Mutating a nanobody against a bacterial nucleotidyltransferase domain

The target is a bacterial polymerase beta nucleotidyltransferase domain-containing protein.

Target sequence: MAIEERIRRQIMEIMRKNPEVLRVTLFGSRARGDESARSDIDLAVKAPALSQRKWLELVMSLEQMDTLLPIDVVRWEEAPTDLKSKITQEGKVLYERS

Starting nanobody binder, numbered sequentially like the target: EVQLVESGGGVVQPGGSLRLSCAASGFTLSSYDMYWYRQAAGIERELIAAIESSGSTDYVDSVKGRFTISRDNSENTMYLQMNSLRAEDTGLYYCARLIKRGYGDSPGVRVRYSWGQGTLVTVSS

Folding the sequences together gives this model.
Amino acid sequence: MAIEERIRRQIMEIMRKNPEVLRVTLFGSRARGDESARSDIDLAVKAPALSQRKWLELVMSLEQMDTLLPIDVVRWEEAPTDLKSKITQEGKVLYERS
Amino acid sequence: EVQLVESGGGVVQPGGSLRLSCAASGFTLSSYDMYWYRQAAGIERELIAAIESSGSTDYVDSVKGRFTISRDNSENTMYLQMNSLRAEDTGLYYCARLIKRGYGDSPGVRVRYSWGQGTLVTVSS
Repeated sequence: MAIEERIRRQIMEIMRKNPEVLRVTLFGSRARGDESARSDIDLAVKAPALSQRKWLELVMSLEQMDTLLPIDVVRWEEAPTDLKSKITQEGKVLYERS
Repeated sequence: EVQLVESGGGVVQPGGSLRLSCAASGFTLSSYDMYWYRQAAGIERELIAAIESSGSTDYVDSVKGRFTISRDNSENTMYLQMNSLRAEDTGLYYCARLIKRGYGDSPGVRVRYSWGQGTLVTVSS
């Protein structure tokens, strides 16, 4: 797994608390497999029904995780088409609500 | 190095006032959307006020009319004026910056927060 299991569990706990979150995709170097130990964690979050206030709170929760690694997030609904294609091609789905 | 330092917290009686400061270094505060959050014991941090780079402000309903967010660009400092304080306003107050970063050819698409260490406000008789 391109993410330490302890970090992955924290991400999943945060995402499960928000039923509007439909899919979380890891992308970037950790999804491609060319990361270093200090590489950012890049997450794309698909949540079309999530309010702006709850979005900011979710970003805040990720920042408060027990890790020194920077966690950057993309809101899928605001991503340009070219970026969506790149994330689809290189990404690894971490969470998807069935 | 980017740094946010909150100050101005303390112990006040209900109905009292405090002014919190958030001194920024390593970046121009007015170029970013800036936020105040608070955290009471056992509760998640909550957004309470925002000031956009444009200067537009916004507040959650529970503080509207009592709290005022502002900034002084010459001192690179954001403020939160808190009036008519109540017991439920007790908590640790943080300022935060939303950092927007690019990815590949897509500018400003990735976000994360940068935080200060917080300043404690206690409202009690």

All structures and binding changes here are computed predictions, not measurements.

Round 1. In the binder's CDR3 loop, Tyr103 rests against target Phe27, Gly28, Leu83 and Lys86 and hydrogen-bonds to Arg32 and Glu90. Binder Val111 touches target Val59 and Val73, while binder Tyr113 covers target Val59, Met60 and Glu63. What happens to affinity with Y103M, V111L and Y113R together? Prediction: It falls sharply. No reliable bound arrangement emerges. Losing two aromatic rings may be costly, but we cannot single out one mutation.

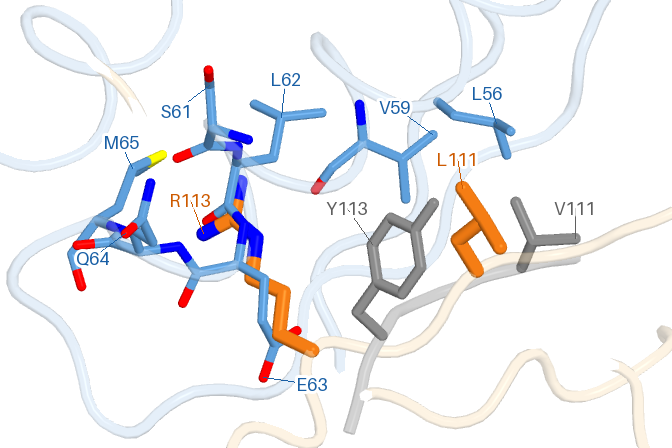
V111L and Y113R are laid onto the earlier pose near target Val59 and Glu63, with old side chains gray, new ones orange and target residues blue. In every panel, a dashed line is a polar contact in that particular model; the text follows the consensus of the predictions, so the two can differ.

Round 2. Also in CDR3, Arg101 forms salt bridges with target Asp40 and Asp72, Gly104 has no lasting contact, and Val109 nestles against target Val74, Pro80 and Leu83. Is the R101K, G104Q, V109M variant a stronger binder than the current lead? Prediction: No, weaker. Its placement is uncertain, so contacts cannot tell us why.

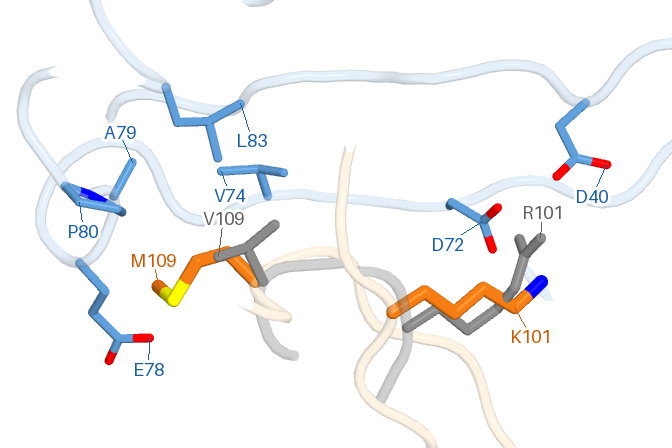
V109M and R101K appear with target Asp40, Asp72, Val74 and Leu83.

Round 3. Consider binder Tyr103 alone, with its ring against target Phe27 and its hydrogen bonds to Arg32 and Glu90. Can we order Y103S without worrying about losing binding? Prediction: No, binding likely drops. The variant cannot be placed with confidence. Serine keeps a hydroxyl but is probably too short to reach the same partners.

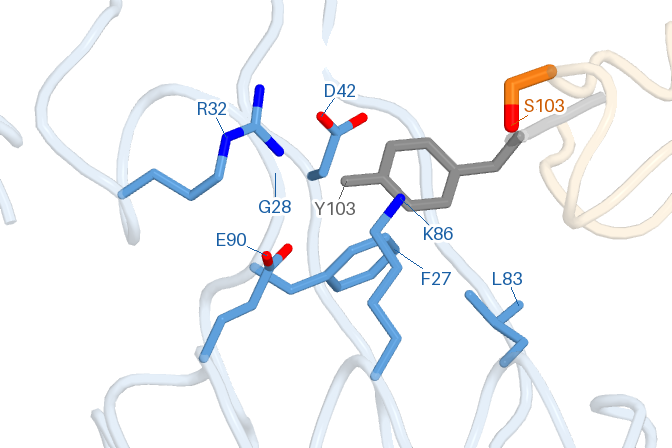
Y103S is shown with target Phe27, Arg32 and Glu90.

Round 4. Binder Val109 occupies the nonpolar patch of target Val74, Pro80 and Leu83. Would V109P make the binder better? Prediction: Probably not; it looks much worse. Its contacts are unresolved, but proline restricts the backbone and may distort this stretch of CDR3.

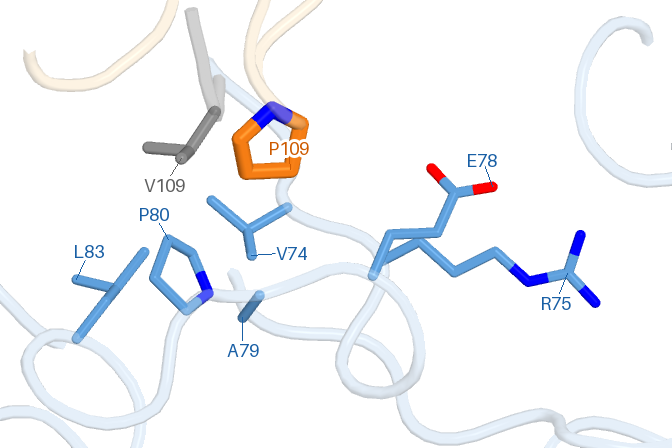
V109P appears beside target Val74, Pro80 and Leu83.

Round 5. Binder Tyr113 lies along a target helix at Val59, Met60 and Glu63. What happens to affinity when Y113N is introduced? Prediction: It falls steeply. No clear binding mode remains. A small polar amide is plausibly a poor partner for the helix's valine and methionine.

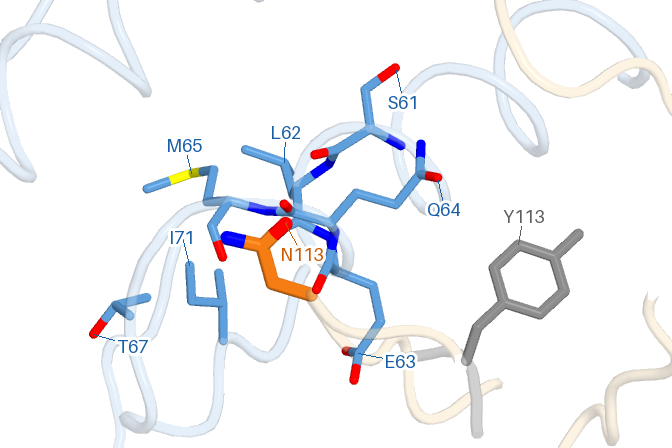
Y113N is laid onto the earlier pose near target Glu63 and Gln64.

Round 6. Binder Arg101 pairs with target Asp40 and Asp72. Is R101N a stronger binder than the current lead? Prediction: No, weaker. The new geometry is uncertain, but neutral asparagine cannot form salt bridges, which likely accounts for the loss.

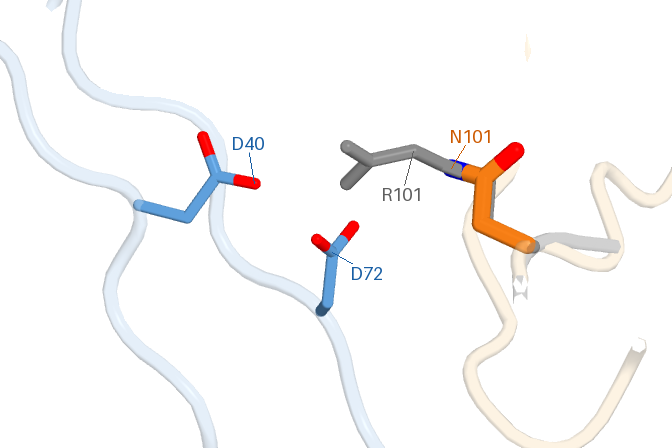
R101N is shown with target Asp40 and Asp72.

Round 7. Binder Arg112 touches target Pro70 and forms a salt bridge with Asp72, while its neighbors Val111 and Tyr113 both meet target Val59. Can we safely order V111L, R112I and Y113N together? Prediction: No, binding likely drops a long way. We get no dependable complex. Y113N was damaging alone, so we learn little about the other two.

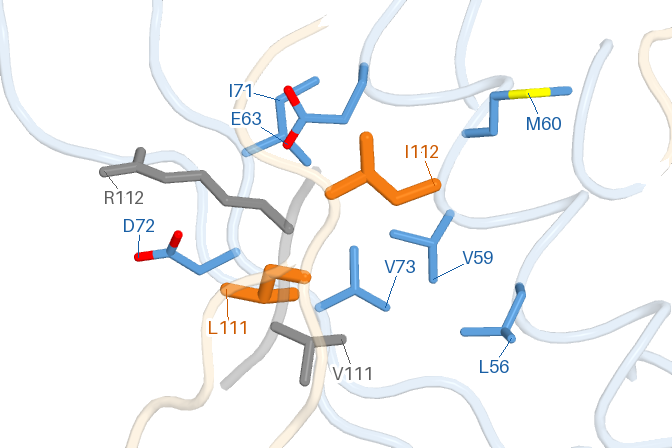
V111L and R112I appear with target Val59, Asp72 and Val73.

Round 8. The same three binder residues span the target's Val59 helix and the strand carrying Asp72 and Val73. Would V111T, R112F and Y113N improve the binder? Prediction: Probably not; it looks far worse. The contacts again stay unclear. Both triples remove a positive charge and introduce Asn113, so they may share a cause.

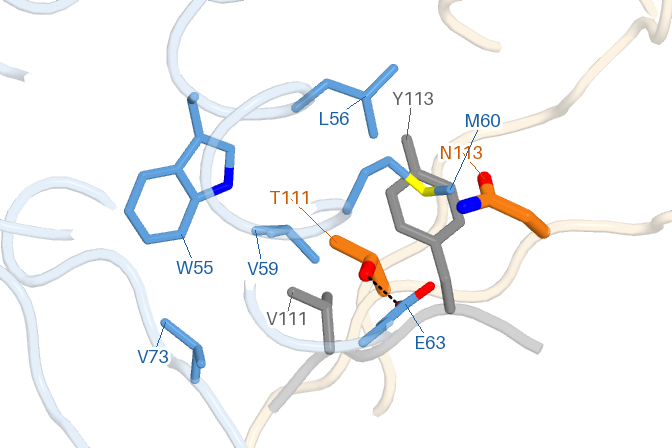
V111T and Y113N appear with target Val59, Met60 and Val73.

Round 9. Binder Leu29, in CDR1, makes no consistent contact, whereas Val109 and Val111 lean on the target strand at Val74 and Val73. What happens to affinity with L29I, V109L and V111A? Prediction: It falls greatly. No convincing fit emerges. Enlarging one valine and shrinking the other may spoil the packing, though the effects cannot be separated.

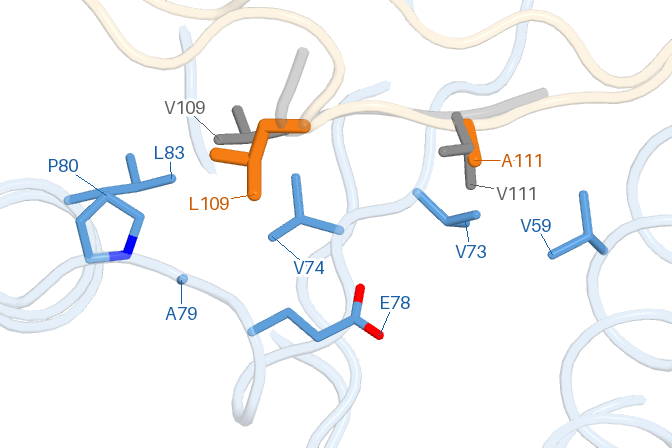
V109L and V111A are shown with target Val59, Val73, Val74 and Leu83.

Round 10. Binder Pro107 precedes those two strand-contacting valines and has no regular target partner. Does the P107S, V109G, V111A variant bind more strongly than the current lead? Prediction: No, much more weakly. Its position is unsettled. Together these mutations remove nonpolar surface and probably loosen the loop.

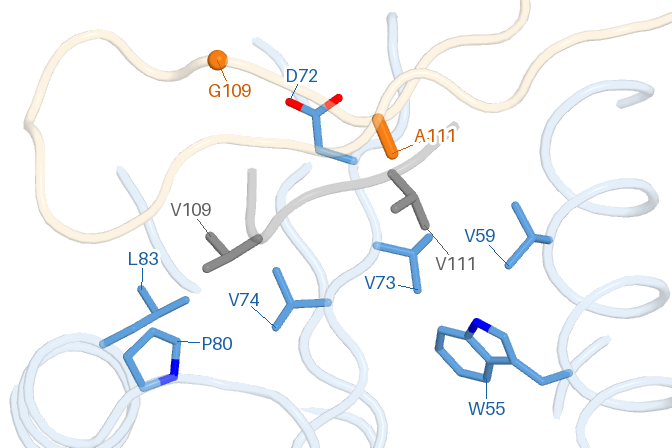
V109G and V111A appear near target Val73, Val74 and Pro80.

Round 11. The current lead is still the starting design, with Tyr113 over target Val59, Met60 and Glu63. Can we order Y113A without fear of losing binding? Prediction: Yes, binding should improve. Alanine retains the contacts with Met60 and Glu63, and binder Glu44 gains a salt bridge to target Lys17. Set beside asparagine, this suggests that nonpolar character matters more here than a ring. Y113A is carried forward.

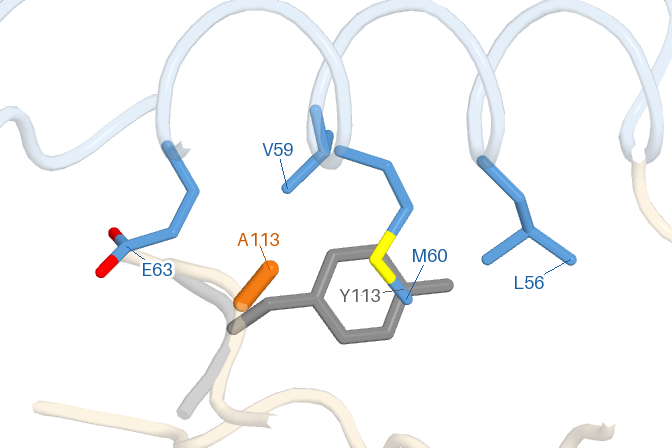
Y113A is shown with target Val59, Met60 and Glu63.

Round 12. Binder Ala96, at the base of CDR3, touches target Met60. Would A96Y make the binder better? Prediction: Probably not; it looks much worse. There is no trustworthy structure to inspect, but tyrosine may overcrowd a spot where several binder residues already surround that methionine.

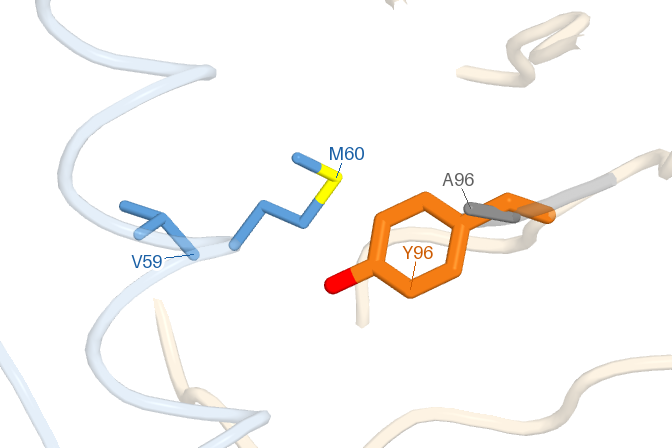
A96Y appears beside target Val59 and Met60.

Round 13. Binder Val111 contacts target Val59 and Val73 and shares a backbone hydrogen bond with the latter. What does V111Q do to affinity? Prediction: It holds about steady. Glutamine preserves the backbone bond and trades valine's packing for contact and a hydrogen bond with target Trp55, apparently an even exchange. The current lead keeps valine.

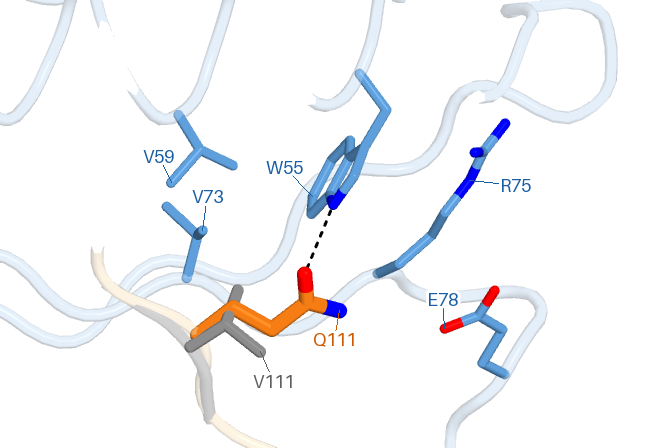
V111Q is shown with target Trp55, Val59 and Val73.

Round 14. In the current lead, Arg112 pairs with both target Asp40 and Asp72 and touches Pro70. Is R112L a stronger binder? Prediction: No, far weaker. The variant has no well-defined placement. Leucine presumably leaves this acidic patch short of a needed countercharge.

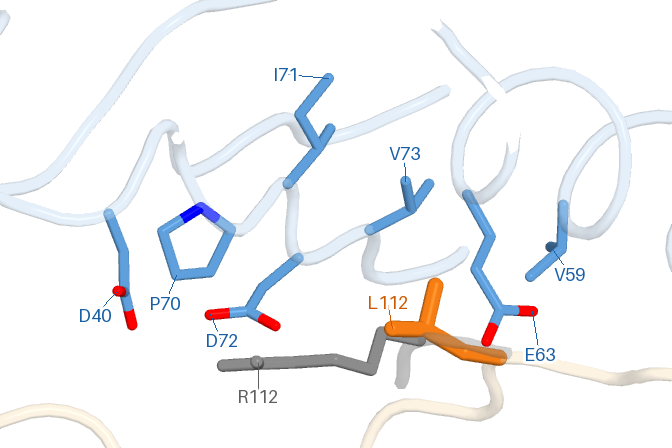
R112L appears with target Asp40, Pro70 and Asp72.

Round 15. Binder Tyr103 still sits among target Phe27, Gly28, Leu83 and Lys86, hydrogen-bonded to Arg32 and Glu90. Can we order Y103K without risking binding? Prediction: No, binding likely drops sharply. Lysine turns instead to target Asp40, Asp42 and Asp72, forming salt bridges. Binder Arg110 loses its own bridges to Asp40 and Asp72, and binder Val111 loses its packing against target Val73, although binder Ser106 picks up target Leu83. The new charge seems to compete for partners already taken while vacating the tyrosine's site.

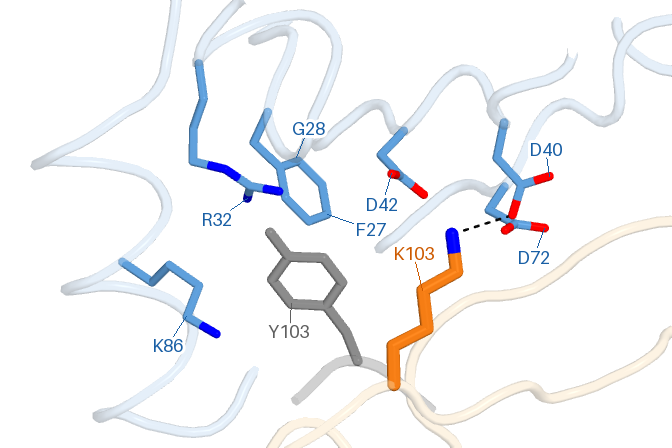
Y103K is shown with target Phe27, Asp40, Asp42 and Asp72.

Round 16. Binder Thr57, in CDR2, has no stable contact, Val111 meets target Val59 and Val73, and Ala113 meets target Met60 and Glu63. Would T57L, V111Q and A113L make the binder better? Prediction: Probably, yes. Gln111 keeps the backbone bond, lies against target Trp55, and hydrogen-bonds to both Trp55 and Glu78. Leu113 covers target Val59 and Met60, while Leu57 finds no regular partner. In the binder's framework, Tyr37 gains a hydrogen bond to the backbone of target Leu56, Arg45 reaches target Met60, and Leu47 reaches target Arg53. Binder Leu98 lets go of target Leu56. Since V111Q alone was neutral, leucine's fit on the helix is a tempting explanation, but it is not tested separately. All three mutations are carried forward.

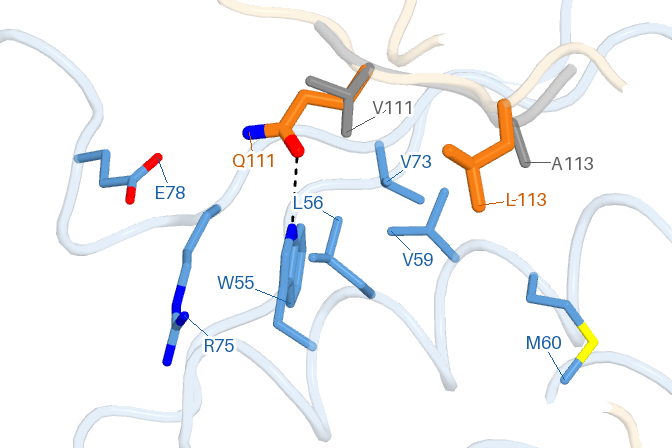
V111Q and A113L appear with target Trp55, Val59, Met60 and Glu78.

Round 17. Binder Leu29 still lacks a lasting contact, Val109 touches target Val74 and Leu83, and Gln111 engages target Trp55, Glu78 and Val73. What happens to affinity with L29F, V109L and Q111I? Prediction: It falls heavily. The complex becomes uncertain. Crowding at 109 or the loss of glutamine's side-chain hydrogen bonds could contribute, as could the CDR1 mutation. The current lead stands.

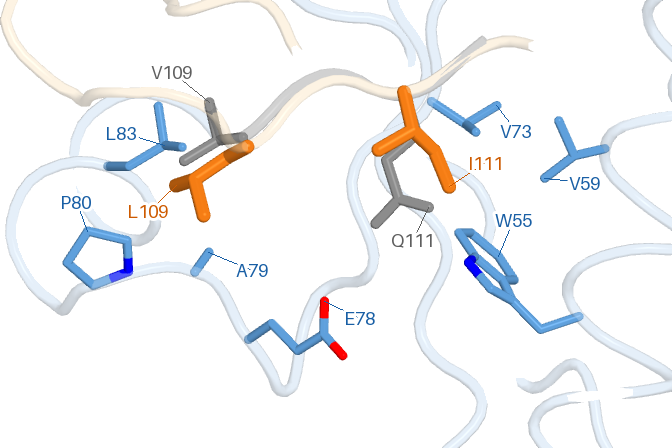
Q111I and V109L are shown with target Trp55, Glu78 and Leu83.

The best design overall comes from round 16 and differs from the start by T57L, V111Q and Y113L. It is predicted to bind far better than the starting nanobody, with moderate confidence in the modelled interface.

Final sequence: EVQLVESGGGVVQPGGSLRLSCAASGFTLSSYDMYWYRQAAGIERELIAAIESSGSLDYVDSVKGRFTISRDNSENTMYLQMNSLRAEDTGLYYCARLIKRGYGDSPGVRQRLSWGQGTLVTVSS

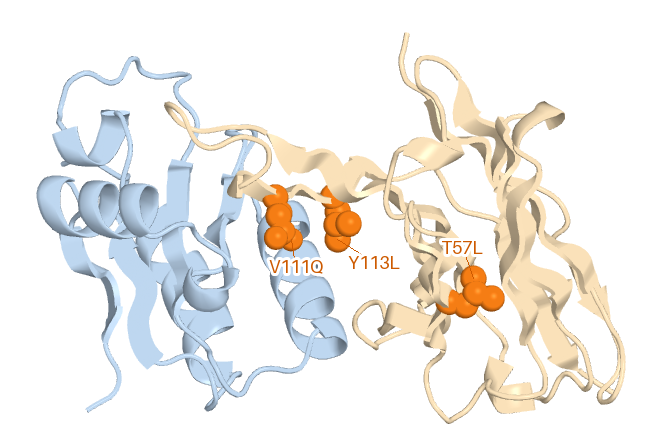
The whole final complex shows the target in pale blue and the binder in pale orange, with the T57L, V111Q and Y113L side chains as orange spheres.

So what does this target want from a binder? The predictions favor a CDR3 that matches three kinds of surface. The acidic patch of target Asp40, Asp42 and Asp72 calls for arginines at binder 101, 110 and 112, although the case for 110 rests on contacts alone. The mixed site around target Phe27, Arg32 and Glu90 suits tyrosine at binder 103, which offers both a ring and a hydroxyl. The helix face at target Val59 and Met60 favors a nonpolar alanine or leucine at binder 113, supported by framework Tyr37, Arg45 and Trp115. Between these sites, binder 109 is best left as valine, while 111 accepts valine or glutamine, both keeping the backbone bond to target Val73.

The predictions argue against neutralizing binder Arg101 or Arg112, replacing Tyr103 with a small or charged residue, and placing proline at 109, asparagine at 113 or a bulky ring at 96.